# Fitting an antibody to MoaD

A histidine on a helix of the molybdopterin synthase subunit MoaD, from Halanaerobium, meets both chains of the antibody Fv studied here. Around it lie polar loops and strands bearing hydrophobic side chains. Every structure and outcome below is computed rather than measured, so treat each effect as plausible but unconfirmed.

Target sequence: MALKVKFYSLFRINLKSSGTEYELDNEITIAELIEKLDQEYDGYFTQKLLEEDRSISAGAIILVNGHNVLHLDQLETKISNQDIVTLFPPSAGG

Starting design: VH: QITLKESGPTLVKPTQTLTLTCTVSGFSLTSSAVHWIRQPPGKALEWLGVILSNDKKLYNAAFMSRLTITKDNSKNQVVLTMNNMDPVDTATYYCARIGQPPDYGGYWGQGTLVTVSS VL: DIQMTQSPSSLSASVGDRVTITCKASQDIITALAWYQQKPGKAPKLLIYDASTRATGVPDRFSGSGYGTDFTFTISSLQPEDIATYFCQQSFGLPLTFGQGTKLEIK

In silico complex, binder last:
């Protein structure tokens, strides 16, 4: 099976995609997932999800299997094949 | 195999401080968060707080003035301290590892009932 | 806080019946919703996470659906061992919050 990444809201609209999948060789972190997505989407996910200090941007939502990573290990939350990651960007000003 | 077990007093007098210890096995506290959740008899579960792998603590605002969560990674222990206990705090207290692989919310301790009465 | 309103509060059904329980969130929680089974004197047991994904080892008669604010939990064919209280939990925001539960009894 693969790691499933679901795009919601402005991610879905602006990328014209409901998500993507990765077949992982090993467990990775959310930070590493964002790096993979950035390679595919030209840094777009770092731009929307992270601040310069690498904290998760206010209003950005990252779910792992339906749990907000803010009450898991944040960017160090571990994920592998068969996990479901949901990405929701901050709103663009209301 | 992952386990969590709560230990501590089962009877506390009003105004006293409750201290409960969650002893974990099968995973490292440096790689996983642990939550504290309680259930008053016959009522819904109430989330108290969480301690993250990096020692960051997040508390339910309703309890944060009297709640402290700490841990000792080398002893595999997470400690809940709740000041100024009241009879309304009578509940079964659980520690849990939730939302993380391989079981995304199924690792709960057996729970310990704490009764607060004179 | 995100409030979870669960319906019904209790219900009684026969073995083999289809049982449906609903939860409504006070705000959009996307798919950040889990369903638990709790038997008297026991810790909750996770059945469904991410709104619709069955936890490992959970029989396929248990299912969940929904997105946003309205969520449904279904037991397709009720079994005698399914007597329990069922409740939802949101994991979108802090504090984590739980539905008040549905006590399920067999006729």
């Amino acid at each position: 099976m693969a790691l499933k990444v679901k795009f919601y809201s402005l991610f879905r609209i602006n990328l014209k995609s409901s998500g993507t999948e990765y077949e992982l060789d090993n467990e990775i972190t959310i930070a590493e997932l964002i790096e993979k997505l950035d390679q595919e989407y030209d840094g777009y996910f770092t731009q929307k999800l992270l601040e310069e200090d690498r904290s998760i941007s206010a209003g950005a939502i990252i779910l792992v299997n339906g749990h907000n990573v803010l009450h898991l290990d944040q960017l160090e939350t571990k994920i592998s094949n068969q996990d479901i990651v949901t990405l929701f960007p901050p709103s663009a000003g209301g | 195999q992952i386990t969590l077990k709560e230990s501590g007093p089962t009877l506390v007098k009003p105004t006293q401080t409750l201290t409960l210890t969650c002893t974990v096995s099968g995973f490292s506290l440096t790689s996983s968060a642990v939550h504290w959740i309680r259930q008053p008899p016959g009522k819904a579960l109430e989330w108290l707080g969480v301690i993250l792998s990096n020692d960051k603590k997040l508390y339910n605002a309703a309890f944060m003035s009297r709640l402290t969560i700490t841990k000792d990674n080398s002893k595999n222990q997470v400690v809940l301290t709740m000041n100024n206990m009241d009879p309304v705090d009578t509940a079964t207290y659980y520690c849990a590892r939730i939302g993380q692989p391989p079981d995304y919310g199924g690792y709960w301790g057996q729970g310990t009932l704490v009764t607060v009465s004179s | 806080d995100i409030q979870m309103t669960q319906s019904p509060s209790s219900l009684s059904a026969s073995v083999g019946d289809r049982v449906t329980i609903t939860c409504k969130a006070s705000q959009d929680i996307i798919t950040a919703l889990a369903w638990y089974q709790q038997k008297p004197g026991k810790a909750p047991k996770l059945l469904i996470y991410d709104a619709s994904t069955r936890a490992t080892g959970v029989p396929d008669r248990f299912s969940g659906s929904g997105y946003g604010t309205d969520f449904t939990f279904t037991i397709s064919s009720l079994q005698p061992e399914d007597i329990a209280t069922y409740f939802c939990q949101q994991s979108f925001g802090l504090p984590l919050t739980f539905g008040q539960g549905t006590k399920l009894e067999i006729k």

Binder residues carry HC (heavy chain) or LC (light chain), and unprefixed residues belong to the target. Numbering runs sequentially along each chain, not by an antibody scheme. Each candidate adds swaps to the incumbent, the best design so far.

## Candidate 1

What follows from HC p.Ile98Ser, LC p.Tyr49His and LC p.Leu94Gln?

Prediction: The candidate scores about level with the incumbent, and the starting design stays. In CDR-H3, the small HC Ser98 gives up isoleucine's contact with His67, which HC Tyr104 now leans against while losing its hydrogen bond to Asp83. Framework LC His49 still meets Asn65, and LC Gln94 in CDR-L3 still meets His71.

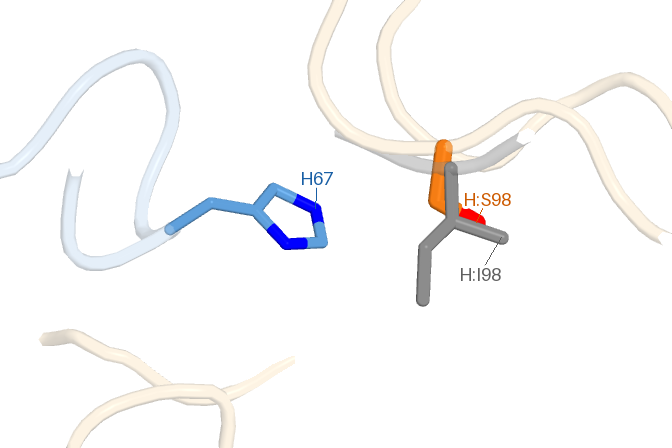
HC p.Ile98Ser is shown near His67, with the old side chain gray, the new one orange and the target blue. Only one of the repeated predictions is pictured each time, with dashes for its possible hydrogen bonds; a bond that most other predictions lack is treated as absent in the text.

## Candidate 2

How do HC p.Leu58Tyr, HC p.Gln100Glu and LC p.Thr53Ser fare?

Prediction: They roughly tie with the incumbent and are dropped. HC position 58 in CDR-H2 only grazes Leu70, and LC position 53 in CDR-L2 only grazes Ile84, before and after. In CDR-H3, HC Glu100 brushes Leu72 but no longer Asp73. Such marginal contacts may explain the tie.

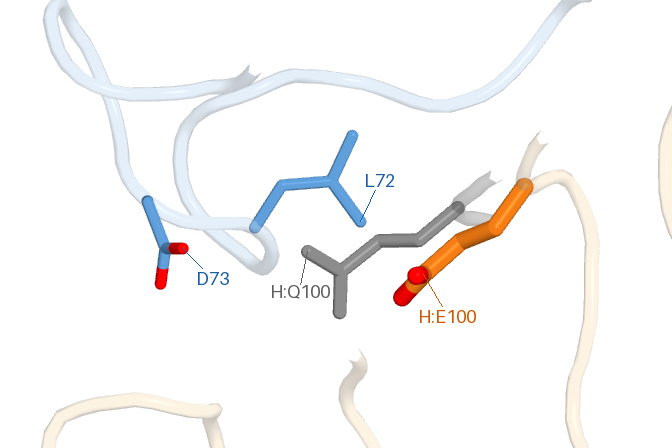
HC p.Gln100Glu appears with Leu72 and Asp73.

## Candidate 3

What if CDR-H3 takes HC p.Gly99Asp and HC p.Tyr104His?

Prediction: The score is about the same, so the incumbent remains. HC Asp99 rests against His67 and Leu72, which glycine hardly reaches. HC His104 hydrogen-bonds to the Gln82 backbone but surrenders tyrosine's contacts with Asn65, His67 and Asp83. Gains and losses may cancel.

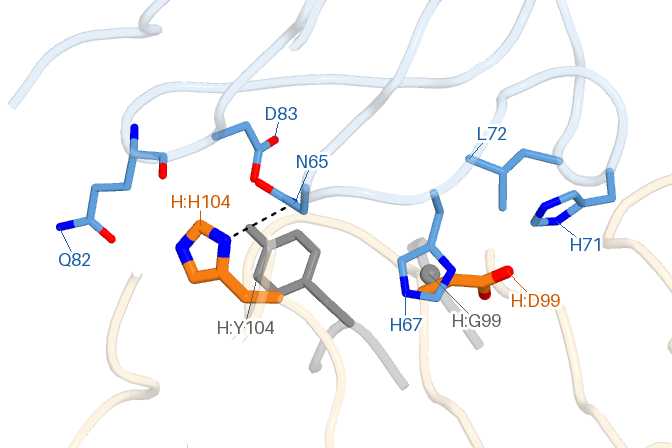
HC p.Tyr104His and HC p.Gly99Asp are drawn with Asn65, His67, Leu72, Gln82 and Asp83.

## Candidate 4

Where do LC p.Ile30Met and LC p.Asp50Leu leave the design?

Prediction: It scores below the incumbent. In CDR-L1, LC Ile30 covers a hydrophobic patch of Tyr8, Ile61, Leu63 and Phe88, whereas methionine keeps only Phe88. In CDR-L2, LC Leu50 adds contact with Ile84 but cannot supply aspartate's hydrogen bond to the Gly66 backbone. Either loss could be responsible.

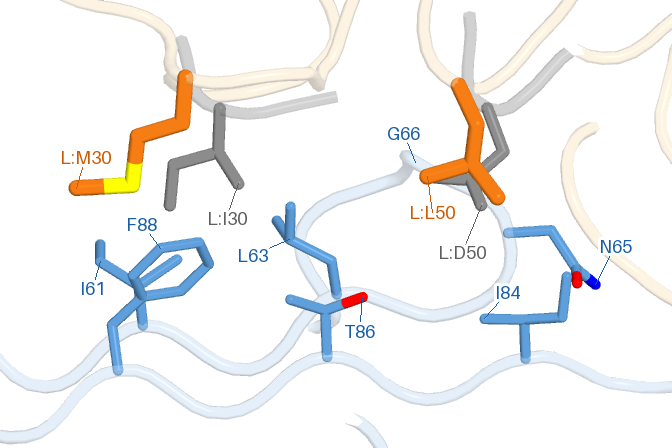
LC p.Asp50Leu and LC p.Ile30Met appear with Ile61, Leu63, Gly66, Ile84 and Phe88.

## Candidate 5

What comes of LC p.Ile30Met, LC p.Ala32His and LC p.Ser91Asn?

Prediction: This set scores far below the incumbent. The complex cannot be modelled reliably, so the new contacts are unknown. In the incumbent, LC Ala32 in CDR-L1 sits against Leu63, while LC Ser91 in CDR-L3 hydrogen-bonds with Gly66, Asn68 and His71. Larger side chains may crowd these close quarters.

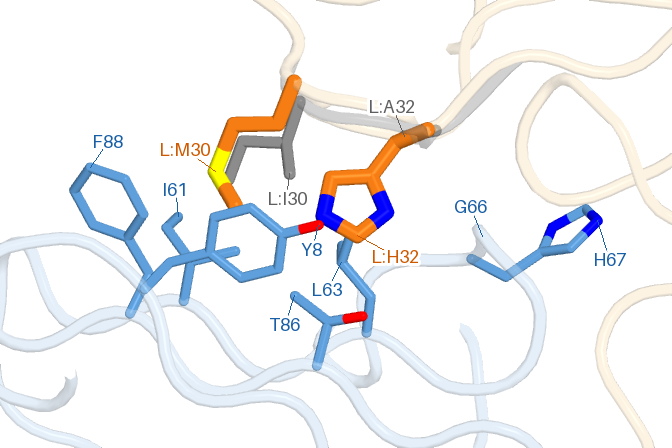
LC p.Ile30Met and LC p.Ala32His are overlaid on the incumbent's pose near Ile61, Leu63, Gly66 and Phe88.

## Candidate 6

How does the design respond to HC p.Gln100Arg and LC p.Phe92Leu?

Prediction: It scores above the incumbent, and both swaps carry forward. HC Arg100 forms a salt bridge with Asp73, which neutral glutamine merely brushes. In CDR-L3, LC Leu92 preserves the contact with Ile61 and the hydrogen bond from its backbone to Asn68. The charge pair is a tempting explanation, but neither swap is tested alone.

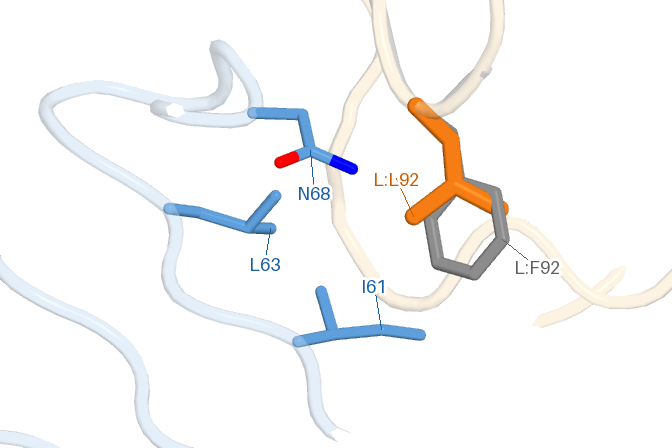
LC p.Phe92Leu is shown with Ile61, Leu63 and Asn68.

## Candidate 7

What do LC p.Ile30Leu, LC p.Ala32Ser and LC p.Leu92Phe do together?

Prediction: They score far below the incumbent. LC Leu30 still meets Ile61 and Phe88. LC Ser32 trades contact with Leu63 for a hydrogen bond to the Gly66 backbone, and LC Phe92 keeps leucine's partners while its backbone also bonds to His71. These modest changes do not explain so large a drop.

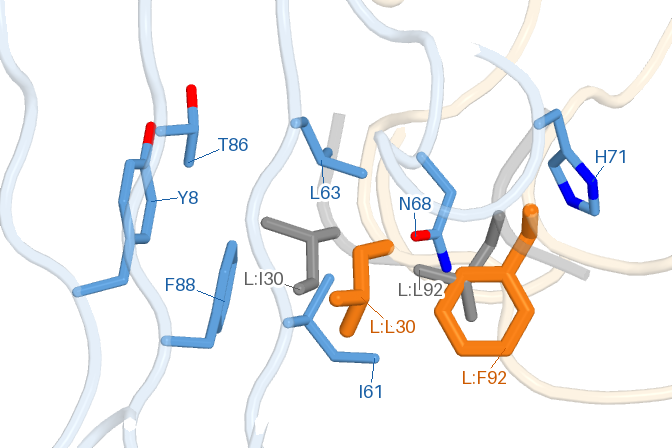
LC p.Ile30Leu and LC p.Leu92Phe appear with Ile61, Leu63, Asn68, His71 and Phe88.

## Candidate 8

What is the effect of HC p.Val34Ile and HC p.Ile98Phe?

Prediction: The candidate scores above the incumbent and replaces it. HC Phe98 lies against His67 as isoleucine does, and an aromatic ring may suit that flat histidine better. HC position 34 in CDR-H1 makes no lasting target contact either way, but its neighbours gain some: HC Ala33 meets Leu72, and HC His35 hydrogen-bonds to the His71 backbone. LC Asp50 loses its bond to Gly66. Either swap could be reseating the heavy chain.

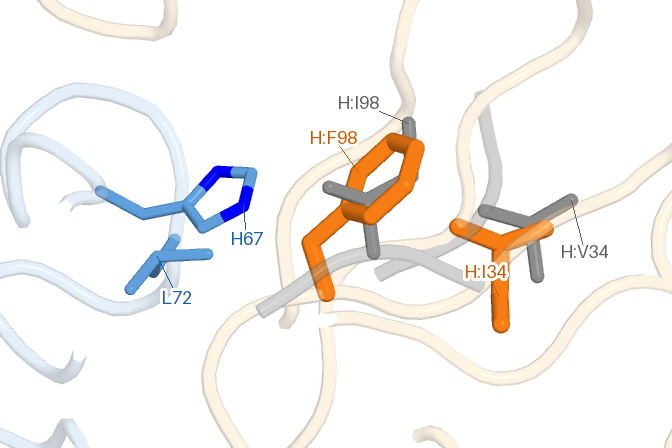
HC p.Ile98Phe and HC p.Val34Ile are drawn with His67 and Leu72.

## Candidate 9

How do HC p.Leu58Phe and LC p.Ala32Ser compare with the incumbent?

Prediction: They score about even with it and are not kept. HC position 58 stays clear of the target. LC Ser32 retains Leu63 and hydrogen-bonds to the Gly66 backbone, while LC Ser91 switches its bond from Gly66 to His67, apparently an even exchange.

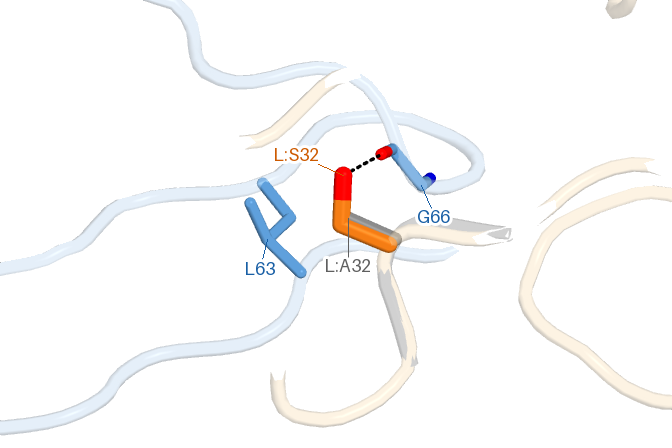
LC p.Ala32Ser appears beside Leu63 and Gly66.

## Candidate 10

What happens with HC p.Ser53Arg and LC p.Gly93Glu?

Prediction: The pair scores below the incumbent. In CDR-H2, HC Ser53 hydrogen-bonds to Asp73 through backbone and side chain, and arginine replaces that arrangement with a salt bridge. LC position 93 in CDR-L3 only skims His71 either way. Serine's compact bonding may suit Asp73 better, or the light-chain loop may need glycine's flexibility.

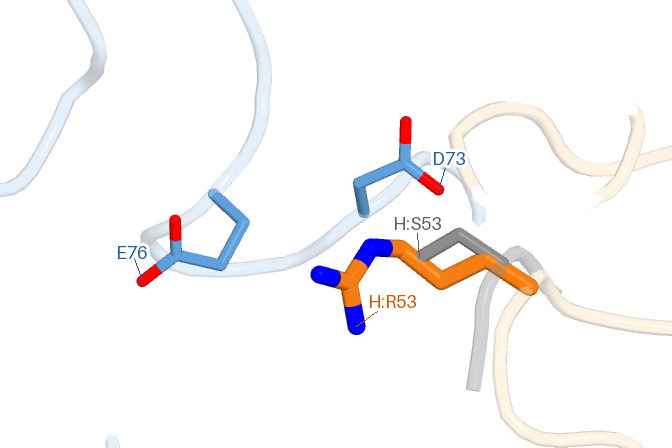
HC p.Ser53Arg is shown with Asp73 and Glu76.

## Candidate 11

What do HC p.Leu52Gly and LC p.Asp50Asn bring?

Prediction: The result scores below the incumbent. Glycine removes the CDR-H2 side chain that rests on His71. LC Asn50 regains the hydrogen bond to the Gly66 backbone but, being neutral, forfeits the salt bridge that aspartate now makes with Lys6. Lost packing, lost charge or both may be the cause.

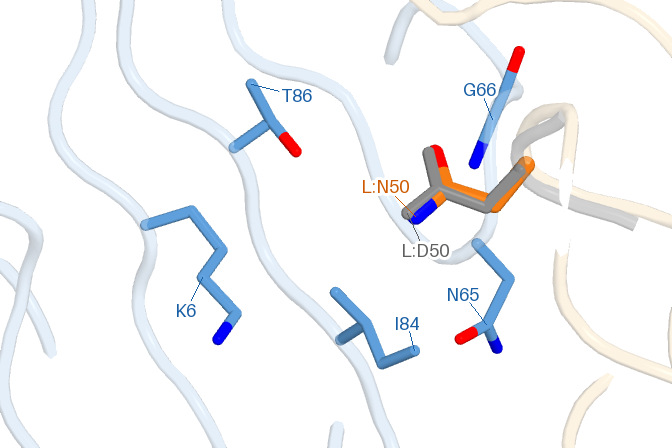
LC p.Asp50Asn is drawn with Lys6, Asn65 and Gly66.

## Candidate 12

How do LC p.Ala32Ser and LC p.Leu92Phe fare as a pair?

Prediction: Together they score below the incumbent. LC Ser32 makes the same contacts as in candidate 9, where it is tolerated. That points to leucine being preferable at LC position 92, although the contacts do not show why: phenylalanine also meets Ile61 and Asn68.

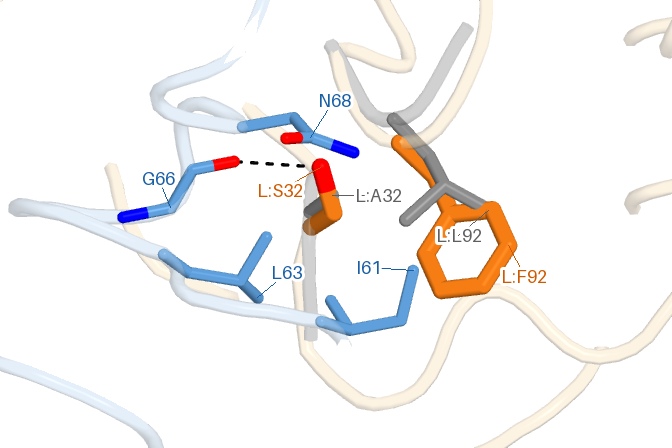
LC p.Leu92Phe and LC p.Ala32Ser appear with Ile61, Leu63, Gly66 and Asn68.

## Candidate 13

What if the design takes LC p.Ile30Thr and LC p.Gly93Ile?

Prediction: It scores below the incumbent. The shorter, more polar LC Thr30 keeps Phe88 but loses Ile61, while LC Ile93, like glycine, hardly reaches His71. Thinner coverage of the hydrophobic patch is a plausible cause, though replacing glycine may also cost something.

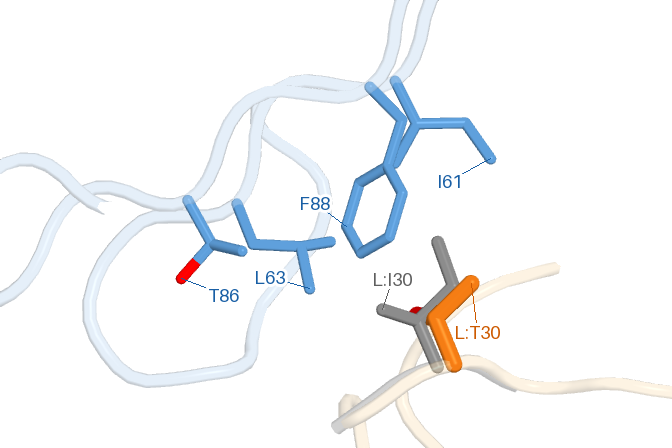
LC p.Ile30Thr is shown with Ile61, Leu63, Thr86 and Phe88.

## Candidate 14

Where do HC p.Leu58Tyr, HC p.Pro101Lys and LC p.Ile30Val lead?

Prediction: This candidate scores far below the incumbent. The binder shifts on the target: HC Tyr58 engages His71 and Leu72, while HC Ala33, HC His35 and HC Leu52 lose their hold there. In CDR-H3, HC Lys101 exchanges proline's contact with Asp83 for Ile84 and approaches Lys4, which probably repels it. LC Val30 loses Ile61. No single swap can be blamed.

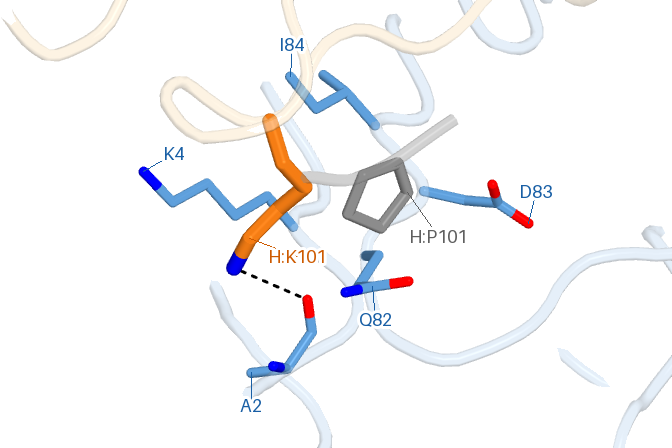
HC p.Pro101Lys appears with Lys4, Asp83 and Ile84, the old binder overlaid on the new pose.

## Candidate 15

What follows from HC p.Leu58Phe, HC p.Pro101Arg and LC p.Leu94Ser?

Prediction: The set scores above the incumbent, and all three swaps are kept. HC Arg101 gives up proline's contact with Asp83 and hydrogen-bonds to Ser80, a reasonable match for a polar loop. HC Phe58 brushes Leu70 and Gln74, and LC Ser94 still meets His71. Elsewhere, LC Asp50 bonds to the Gly66 backbone again, LC Ser91 bonds to His67, and HC Leu52 moves from His71 to Gln74. The credit cannot be divided among the swaps.

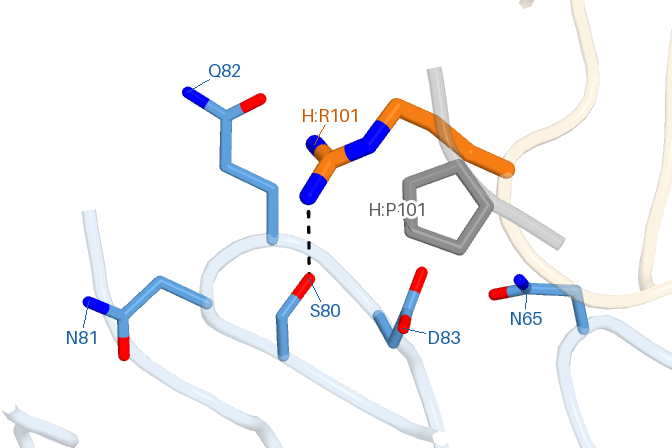
HC p.Pro101Arg is drawn with Asn65, Ser80, Asn81, Gln82 and Asp83.

## The resulting design

Candidate 15 is the best overall, scoring far above the start with a confidently predicted interface. It carries HC p.Val34Ile, HC p.Leu58Phe, HC p.Ile98Phe, HC p.Gln100Arg, HC p.Pro101Arg, LC p.Phe92Leu and LC p.Leu94Ser.

Final design: VH: QITLKESGPTLVKPTQTLTLTCTVSGFSLTSSAIHWIRQPPGKALEWLGVILSNDKKFYNAAFMSRLTITKDNSKNQVVLTMNNMDPVDTATYYCARFGRRPDYGGYWGQGTLVTVSS VL: DIQMTQSPSSLSASVGDRVTITCKASQDIITALAWYQQKPGKAPKLLIYDASTRATGVPDRFSGSGYGTDFTFTISSLQPEDIATYFCQQSLGSPLTFGQGTKLEIK

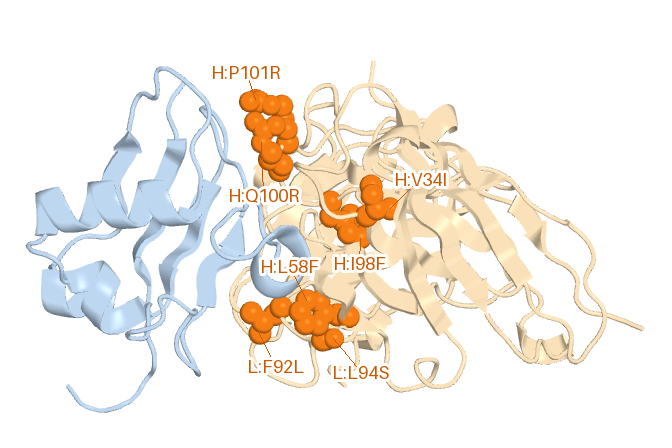
The whole complex shows the target in pale blue, the binder in pale orange and the changed side chains as orange spheres.

## What MoaD wants from a binder

Because the swaps come in groups, these preferences are inferences. On the hydrophobic strands, the predictions favor aliphatic side chains: LC Ile30 against Ile61 and Phe88, and LC Leu92 against Ile61. Along the loop from Asn65 to Asn68, they favor small residues at LC positions 32 and 91, aromatic HC Phe98 on His67, and acidic LC Asp50 within reach of Lys6.

At the helix, they favor HC Leu52 for packing, with HC His35 and HC Ser53 hydrogen-bonding to His71 and Asp73. Arginines in CDR-H3 appear to suit the polar rim. In the final model both bond to Ser80, and HC Arg100 pairs with Glu27 instead of Asp73.

The predictions discourage combinations that replace LC Ile30 or LC Gly93, neutralize LC Asp50, crowd LC positions 32 and 91, strip the side chain from HC Leu52, put arginine in place of HC Ser53, or bring positive charge close to Lys4.